Reading an antibody interface with sulfur carrier protein ThiS

The binding site on ThiS, a sulfur carrier protein from Micrococcales, poses a problem of mixed chemistry. Hydrophobic side chains from a helix and neighboring strands lie beside charged residues and exposed backbone. An antibody must cover the greasy surface while supplying partners for the polar groups it takes away from water. All structures and binding outcomes here are computational predictions, and none comes from an assay.

The target sequence is: MTDREHPPTIVLNGEHHELPGATSALDLIADVTGRELQTDGTPADGGRLGIALAVDGEVIRRGAWSGFALADGHTVDIVTAVQGG

The starting antibody Fv is: VH: EVQLVQSGAEVKKPGASVKVSCKASGYSLHFLNMHWVRQAPGQGLEWIGYIEQQTGSTTYRRKFQGRVTMTADTSTSTVYMELSSLRSEDTAVYYCARSNFFIFRFQYWGQGTLVTVSS VL: DVQVTQSPSSLSASVGDRVTITCRSSQSIDDLFLSYYLSWYLHKPGKAPQLLIYETSIRASGVPDRFSGSGSGTDFTLTISSLQPEDFATYYCQQNYNNIVTFGQGTKVEIK

Folding the sequences together gives this model.
């Protein structure tokens, strides 16, 4: 028996967020940054994207984002190249 | 096409409150912030704060802390900004502007709502 | 909070002129190495602000090639290579270091 009473929820940088259904790491990064991303995780506009992603403590390399499905209960950490202080 | 449509102009007396709405349409992104920015006559742009639409979490500029309240109704894709204890210097055009979760660039703006505070 | 200061506050120019506006932040936002928290806007009376440049140098969709941005650290520049009649407006830089947004005080570009 599966629990399907609620949408998938991740912990993104320490806060709970609902996912809109099937969401890859690439989809998440594109959504949170507003960047159009190519399948290899690079911005389509030719600019830079200083983002690192970890899921449950494991770094997911940029080239693997499109094939990495996010799931309910994942702890997702996004680290920008910029560390606000 | 993305649109942000704000409620109409308001005229208020000092000490009153105003609540401005901003309804979003034309997109399906989920990790969005709605910001409020104002411009008083003869002045530059002044950021007030933002609300994360999914969580309701808010961040306000210190100047407005205690006077501003932002809320979101995700079922109608509408964000509200309420400013209380109005003074004449709060007379301004108030804009909503959308950003993504991490990158605060304002591609989409509402048409603006003039709030006039006068006796 | 990081403050940004624009220079000049105003300028007069003719169509065809090259215009340069600077924006200086109160601390380096290029501890970031990417300078992607700096944006430029055009604002005309009665209209909503229009995004011109984001992430220091990336032109927003529909923005003509005559607009360019550059800079790093504390010093950023907007350049209009050949001023057109529609470019007479007030320009603002904007930063959002640490999720707090500040705008520069504005630079008014007026017809000479």
């Amino acid at each position: 028996m599966t629990d399907r009473e609620h949408p998938p929820t991740i912990v993104l940088n320490g806060e709970h967020h609902e996912l809109p259904g099937a969401t890859s790491a690439l989809d998440l990064i594109a959504d949170v940054t507003g960047r159009e991303l190519q399948t290899d995780g690079t911005p389509a506009d030719g600019g830079r994207l200083g983002i690192a992603l970890a899921v449950d403590g494991e770094v997911i390399r940029r080239g693997a984002w499109s094939g990495f499905a996010l799931a309910d209960g994942h702890t997702v950490d996004i680290v920008t190249a910029v560390q606000g202080g | 096409e993305v649109q942000l449509v704000q409620s109409g102009a308001e005229v208020k007396k000092p000490g009153a409150s105003v609540k401005v709405s901003c309804k979003a349409s034309g997109y399906s992104l989920h990790f969005l912030n709605m910001h409020w920015v104002r411009q008083a006559p003869g002045q530059g742009l002044e950021w007030i704060g933002y609300i994360e639409q999914q969580t309701g979490s808010t961040t306000y500029r210190r100047k407005f802390q205690g006077r501003v309240t932002m809320t979101a109704d995700t079922s109608t894709s509408t964000v509200y900004m309420e400013l209380s204890s109005l003074r004449s210097e709060d007379t301004a055009v108030y804009y909503c502007a959308r950003s993504n979760f991490f990158i605060f660039r304002f591609q989409y703006w509402g048409q603006g709502t003039l709030v006039t505070v006068s006796s | 909070d990081v403050q940004v200061t624009q220079s000049p506050s105003s300028l007069s120019a003719s169509v065809g002129d090259r215009v340069t506006i600077t924006c200086r932040s109160s601390q380096s936002i290029d501890d970031l190495f990417l300078s992607y928290y700096l944006s430029w806007y055009l604002h005309k009376p009665g209209k909503a602000p229009q995004l011109l440049i984001y992430e220091t140098s990336i032109r927003a969709s529909g923005v003509p090639d005559r607009f360019s941005g550059s800079g790093s650290g504390t010093d950023f520049t907007l350049t209009i290579s050949s001023l057109q009649p529609e470019d007479f407006a007030t320009y603002y830089c904007q930063q959002n270091y640490n999720n707090i947004v500040t705008f520069g005080q504005g630079t008014k570009v007026e017809i000479k």

HC and LC mark the antibody's heavy and light chains, each numbered sequentially. Every round is compared with the baseline, the best design so far.

Round 1 changes F to L at HC position 102, in CDR-H3. The phenylalanine rests against target V32 and I78 and shares a backbone-to-backbone hydrogen bond with V32. The mutation leaves the antibody a much stronger predicted binder and sets the new baseline. Leucine keeps those contacts, while hydrogen bonds appear from HC E52 to target H17 and from HC S57 to target E15. The smaller hydrophobic side chain may fit better between helix and strand, letting CDR-H2 settle into place.

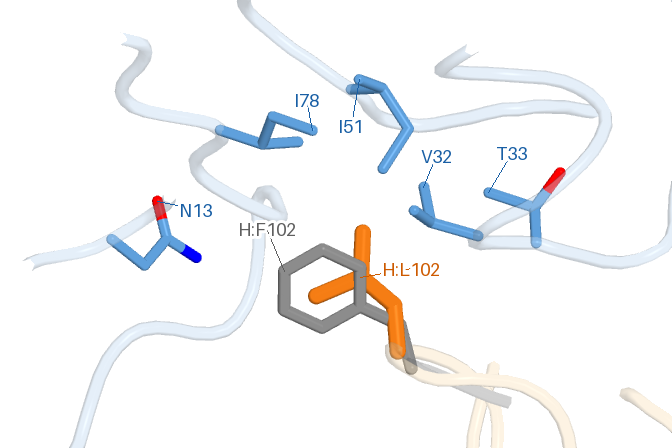
F to L at HC position 102, with the old side chain in gray, the new one in orange, and target residues including V32, T33 and I78 in blue. Dashes in these pictures mark polar contacts in a single prediction; the text goes by what most predictions agree on, which may be fewer bonds.

Round 2 changes S to Q at HC position 57, in CDR-H2, where serine hydrogen-bonds to target E15. With this mutation, the modeled antibody appears to bind less tightly, so the baseline stands. Glutamine keeps the bond and also lies against target E15, but HC E52 loses both its proximity to that like charge and its hydrogen bond to target H17. The longer side chain may displace a useful neighbor.

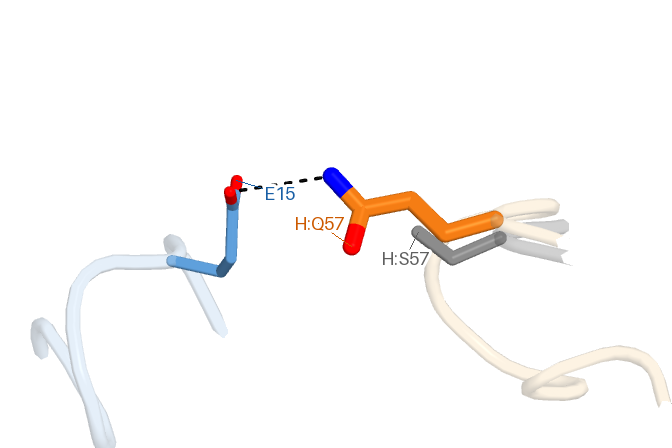
S to Q at HC position 57, beside target E15.

Round 3 combines H to R at HC position 30, in CDR-H1, with Y to G at LC position 97, in CDR-L3. The histidine touches target P20 and hydrogen-bonds to target D31 through both side chain and backbone, while the tyrosine has no steady target contact. The predicted effect on binding is unfavorable, and neither mutation is kept. Arginine retains only the P20 contact, the backbone of HC F31 also releases target D31, and glycine makes no steady contact. A loosened CDR-H1 is a plausible cause, although glycine could also unsettle its own loop.

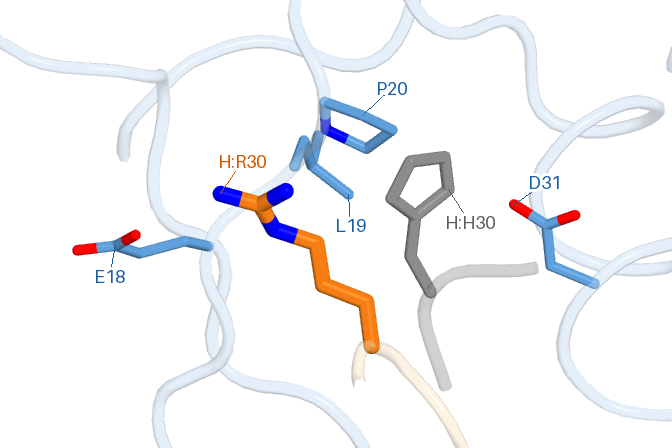
H to R at HC position 30, with target E18, L19, P20 and D31.

Round 4 changes E to D at LC position 55, in CDR-L2, where glutamate forms a salt bridge with target R35. When the mutation is modeled, the stability of the complex is essentially unaffected, and glutamate stays. Aspartate preserves the bridge, while LC S35 gains a hydrogen bond to target R48 and LC Y37 meets target T80. Either length of acidic side chain seems able to reach the arginine.

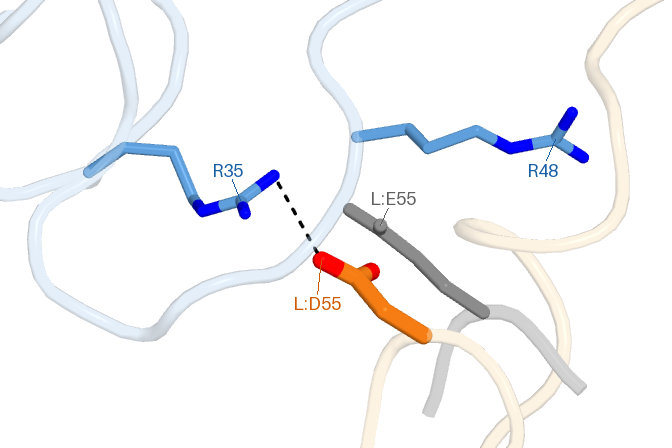
E to D at LC position 55, with target R35 and R48.

Round 5 changes R to Y at HC position 105, in CDR-H3. The arginine hydrogen-bonds to the backbone of target G34 but sits near the like charge of target R35. For this variant, the interface is predicted to bind worse, so arginine remains. Tyrosine only grazes target T33 and G34. HC H30 and N100 trade their hydrogen bonds with target D31 for others, and LC Y54 loses its bond to target D45. Removing a repulsion apparently does not repay this rearrangement.

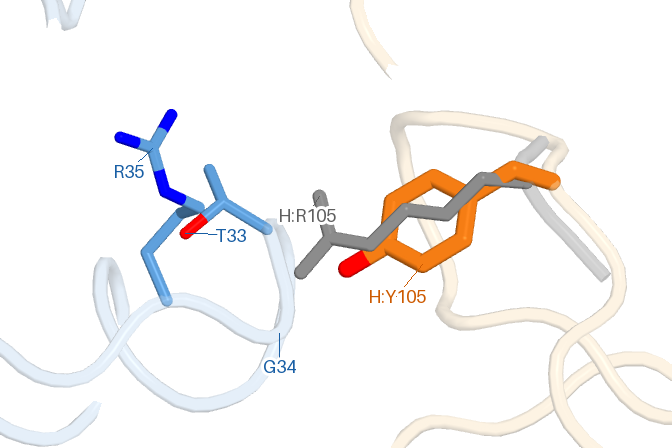
R to Y at HC position 105, with target T33, G34 and R35.

Round 6 changes I to Q at LC position 58, a CDR-L2 residue that brushes target R35 and G47. This leaves the antibody about an equally good binder in the model, and the baseline holds. Glutamine skims target D45, LC Y54 loses its bond to that residue, and LC F33 gains contact with target T80. Such a peripheral position probably has little preference between polar and nonpolar side chains.

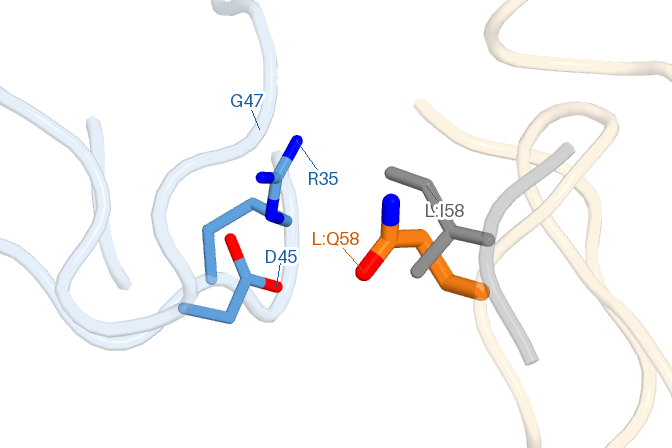
I to Q at LC position 58, with target R35, D45 and G47.

Round 7 changes Q to Y at HC position 54, in CDR-H2. The glutamine lies against target H17 and hydrogen-bonds to the backbone of target E18. With tyrosine, the antibody is predicted to bind far less tightly, and the mutation is dropped. The model yields no reliable binding geometry, so new contacts cannot be described. One possibility is that a rigid ring cannot reproduce the amide's fit along the strand.

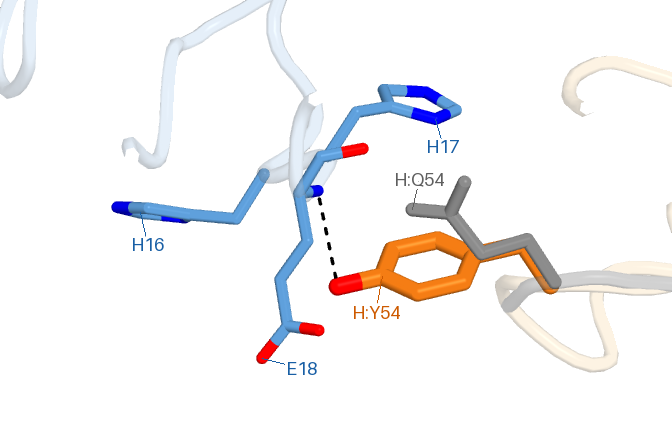
Q to Y at HC position 54, with target H16, H17 and E18.

Round 8 changes E to F at HC position 52, also in CDR-H2. The glutamate touches and hydrogen-bonds to target H17, close to the negative charge of target E15. The computed effect on binding is strongly unfavorable, and glutamate stays. Phenylalanine still touches the histidine but cannot supply the hydrogen bond. HC T55 loses contact with target H17, and the bonds from HC S57 to target E15 and HC H30 to target D31 disappear, although HC Q54 gains one to target H17. The polar network seems worth more than relief from charge repulsion.

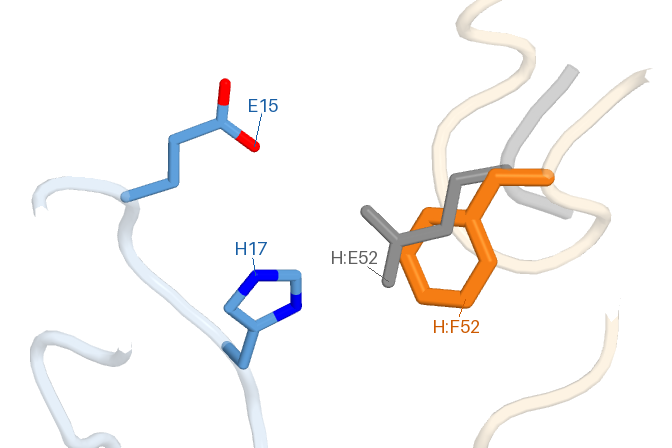
E to F at HC position 52, with target E15 and H17.

Round 9 pairs I to D at LC position 29 with Y to I at LC position 36, both in CDR-L1. The original isoleucine has no steady target contact, and the tyrosine just reaches target G50. When the pair is modeled, the complex is about as stable as before, and neither is adopted. Aspartate makes no steady contact and the new isoleucine grazes target A81, while HC L102 meets target I51 and LC Y37 meets target T80. Both mutated positions probably contribute little, though opposing effects could cancel.

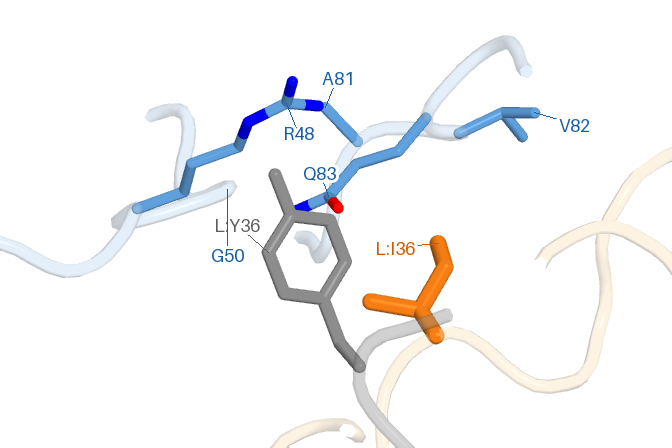
Y to I at LC position 36, with target residues including G50, A81 and V82.

Round 10 changes Q to S at HC position 54, replacing the glutamine that contacts target H17 and bonds to the backbone of target E18. This variant's interface is predicted to bind far worse, so the baseline is unchanged. Serine scarcely reaches the histidine, the bond to the backbone is gone, and HC E52 loses its hydrogen bond to target H17. Since both a large and a small replacement fare badly, the position likely needs glutamine's combination of reach and hydrogen bonding.

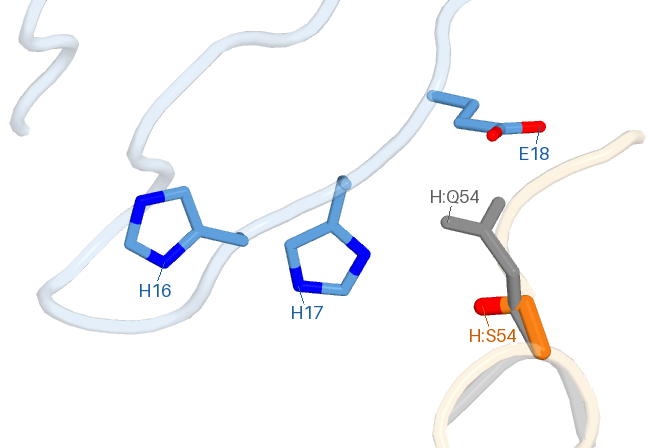
Q to S at HC position 54, with target H16, H17 and E18.

Round 11 changes L to S at HC position 29, in CDR-H1, where leucine presses against target D31. The mutation leaves the antibody a stronger predicted binder and joins the baseline. Serine makes only glancing contact, and HC H30 loses its side-chain hydrogen bond to target D31. The contacts do not explain the gain, though a small polar residue may be an easier neighbor for a carboxylate.

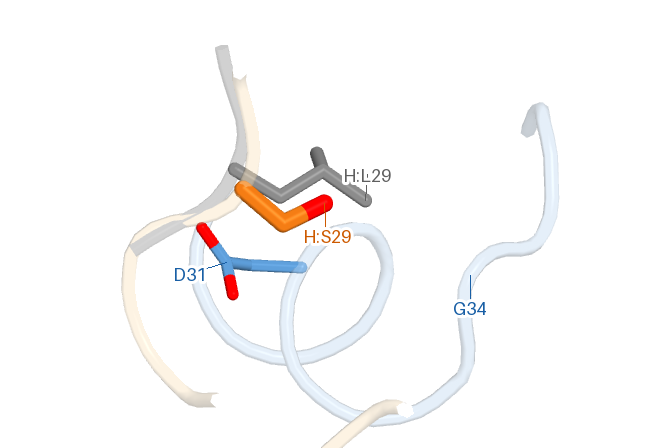
L to S at HC position 29, with target D31 and G34.

Round 12 changes I to T at HC position 103, in CDR-H3, where isoleucine rests on target T33. With threonine, the modeled antibody appears to bind about as tightly, and isoleucine is retained. Threonine, similarly branched, keeps the contact and adds a hydrogen bond to that residue's backbone. The new bond may only repay the cost of taking a hydroxyl out of water.

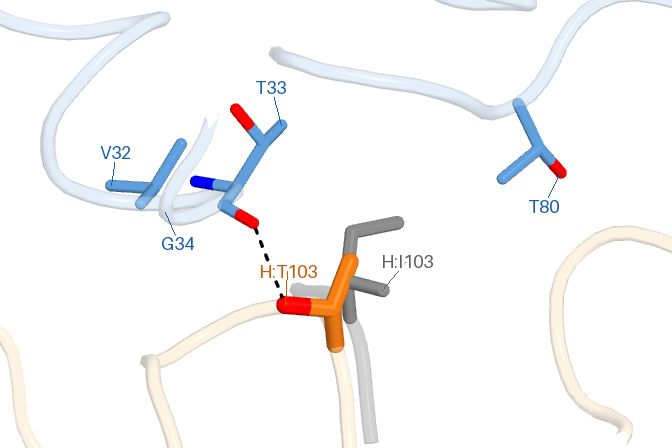
I to T at HC position 103, with target V32, T33, G34 and T80.

Round 13 changes H to Y at HC position 30. In this baseline, histidine touches target P20, hydrogen-bonds to the backbone of target E18, and uses its own backbone to bond to target D31. The predicted effect is neutral, and histidine stays. Tyrosine gives up the E18 bond but lies across target L19 and P20 and keeps the bond to D31. Added packing may offset the loss, and the backbone anchor that was missing in the arginine variant survives.

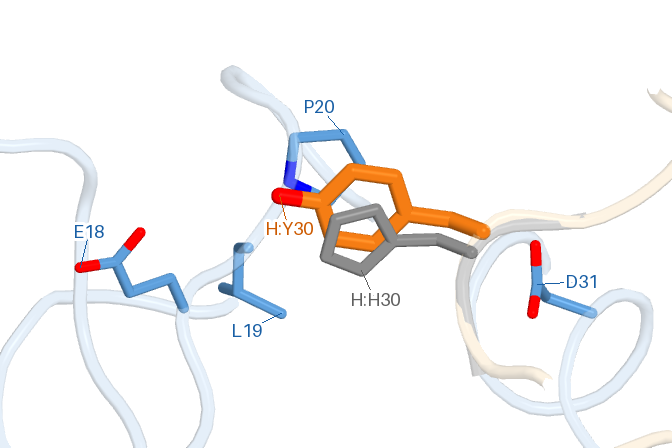
H to Y at HC position 30, with target E18, L19, P20 and D31.

Round 14 combines F to L at HC position 101, in CDR-H3, with I to L at LC position 58. The phenylalanine contacts target L12 and V32 and pairs its backbone with that of V32, while the isoleucine brushes target R35, D45 and G47. When both mutations are modeled, the complex is stabilized, and both enter the baseline. HC L101 keeps the V32 interactions without reaching target L12, LC L58 makes the same faint contacts, and LC D31 loses contact with target V82. An easier fit for CDR-H3 is plausible, but no added contact explains the gain, and neither mutation can be credited alone.

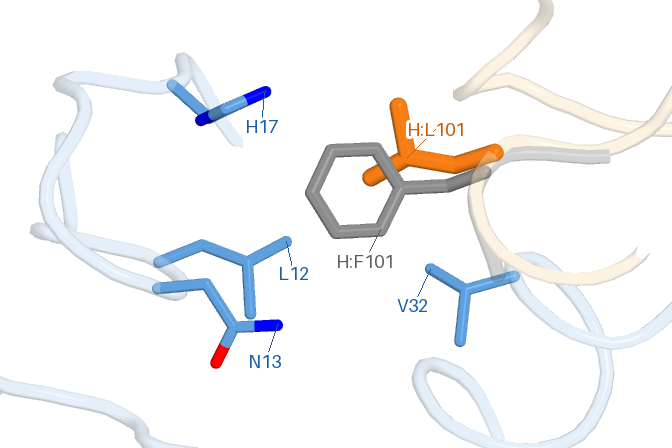
F to L at HC position 101, with target L12, N13, H17 and V32.

Round 15 changes L to A at LC position 32, in CDR-L1. This leucine touches target V82 in the starting design but has no steady contact in the current baseline. For the alanine variant, the interface is predicted to bind much the same, and leucine stays. Alanine only skims target A81, suggesting that bulk matters little here.

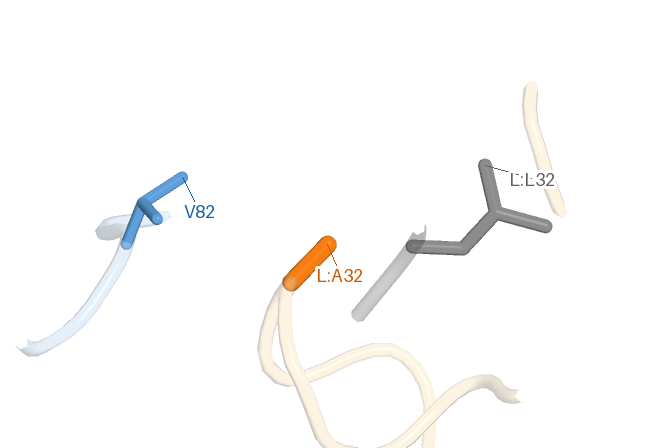
L to A at LC position 32 near target V82, with the old binder overlaid on the new pose.

The best design overall comes from round 14. It carries L to S at HC position 29, F to L at HC positions 101 and 102, and I to L at LC position 58. It is predicted to bind far better than the start, and its interface is modeled with confidence.

Its sequence is: VH: EVQLVQSGAEVKKPGASVKVSCKASGYSSHFLNMHWVRQAPGQGLEWIGYIEQQTGSTTYRRKFQGRVTMTADTSTSTVYMELSSLRSEDTAVYYCARSNLLIFRFQYWGQGTLVTVSS VL: DVQVTQSPSSLSASVGDRVTITCRSSQSIDDLFLSYYLSWYLHKPGKAPQLLIYETSLRASGVPDRFSGSGSGTDFTLTISSLQPEDFATYYCQQNYNNIVTFGQGTKVEIK

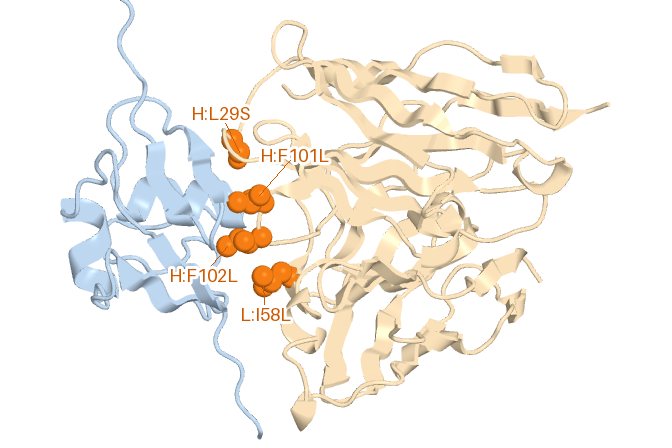
The whole final complex, with the target in pale blue, the antibody in pale orange, and side chains that differ from the start as orange spheres.

The predictions favor an interface carried mainly by the heavy chain. HC positions 101 and 102 hold target V32 through backbone hydrogen bonds and hydrophobic contact, with leucine preferred to phenylalanine at 102 and compatible with 101. HC position 103 accepts isoleucine or threonine, and HC position 105 favors arginine over tyrosine, although its bond to target G34 is absent from the final model. HC F31 covers the hydrophobic patch around target L19, L28 and V32, and HC N100 bonds to the backbone of target D31, but neither is varied here. HC position 29 favors serine over leucine, while HC position 30 accepts histidine or tyrosine, both of which keep its backbone bonded to target D31.

Along the target strand from E15 to E18, the predictions favor polar side chains of particular lengths: HC E52, Q54 and S57. The light chain appears more tolerant, with either acid at LC position 55 pairing with target R35. The changes to avoid, on this evidence, are aromatic rings at HC positions 52 and 54, a shorter side chain at 54 or a longer one at 57, and removing a like-charge pair at the cost of the hydrogen bonds around it.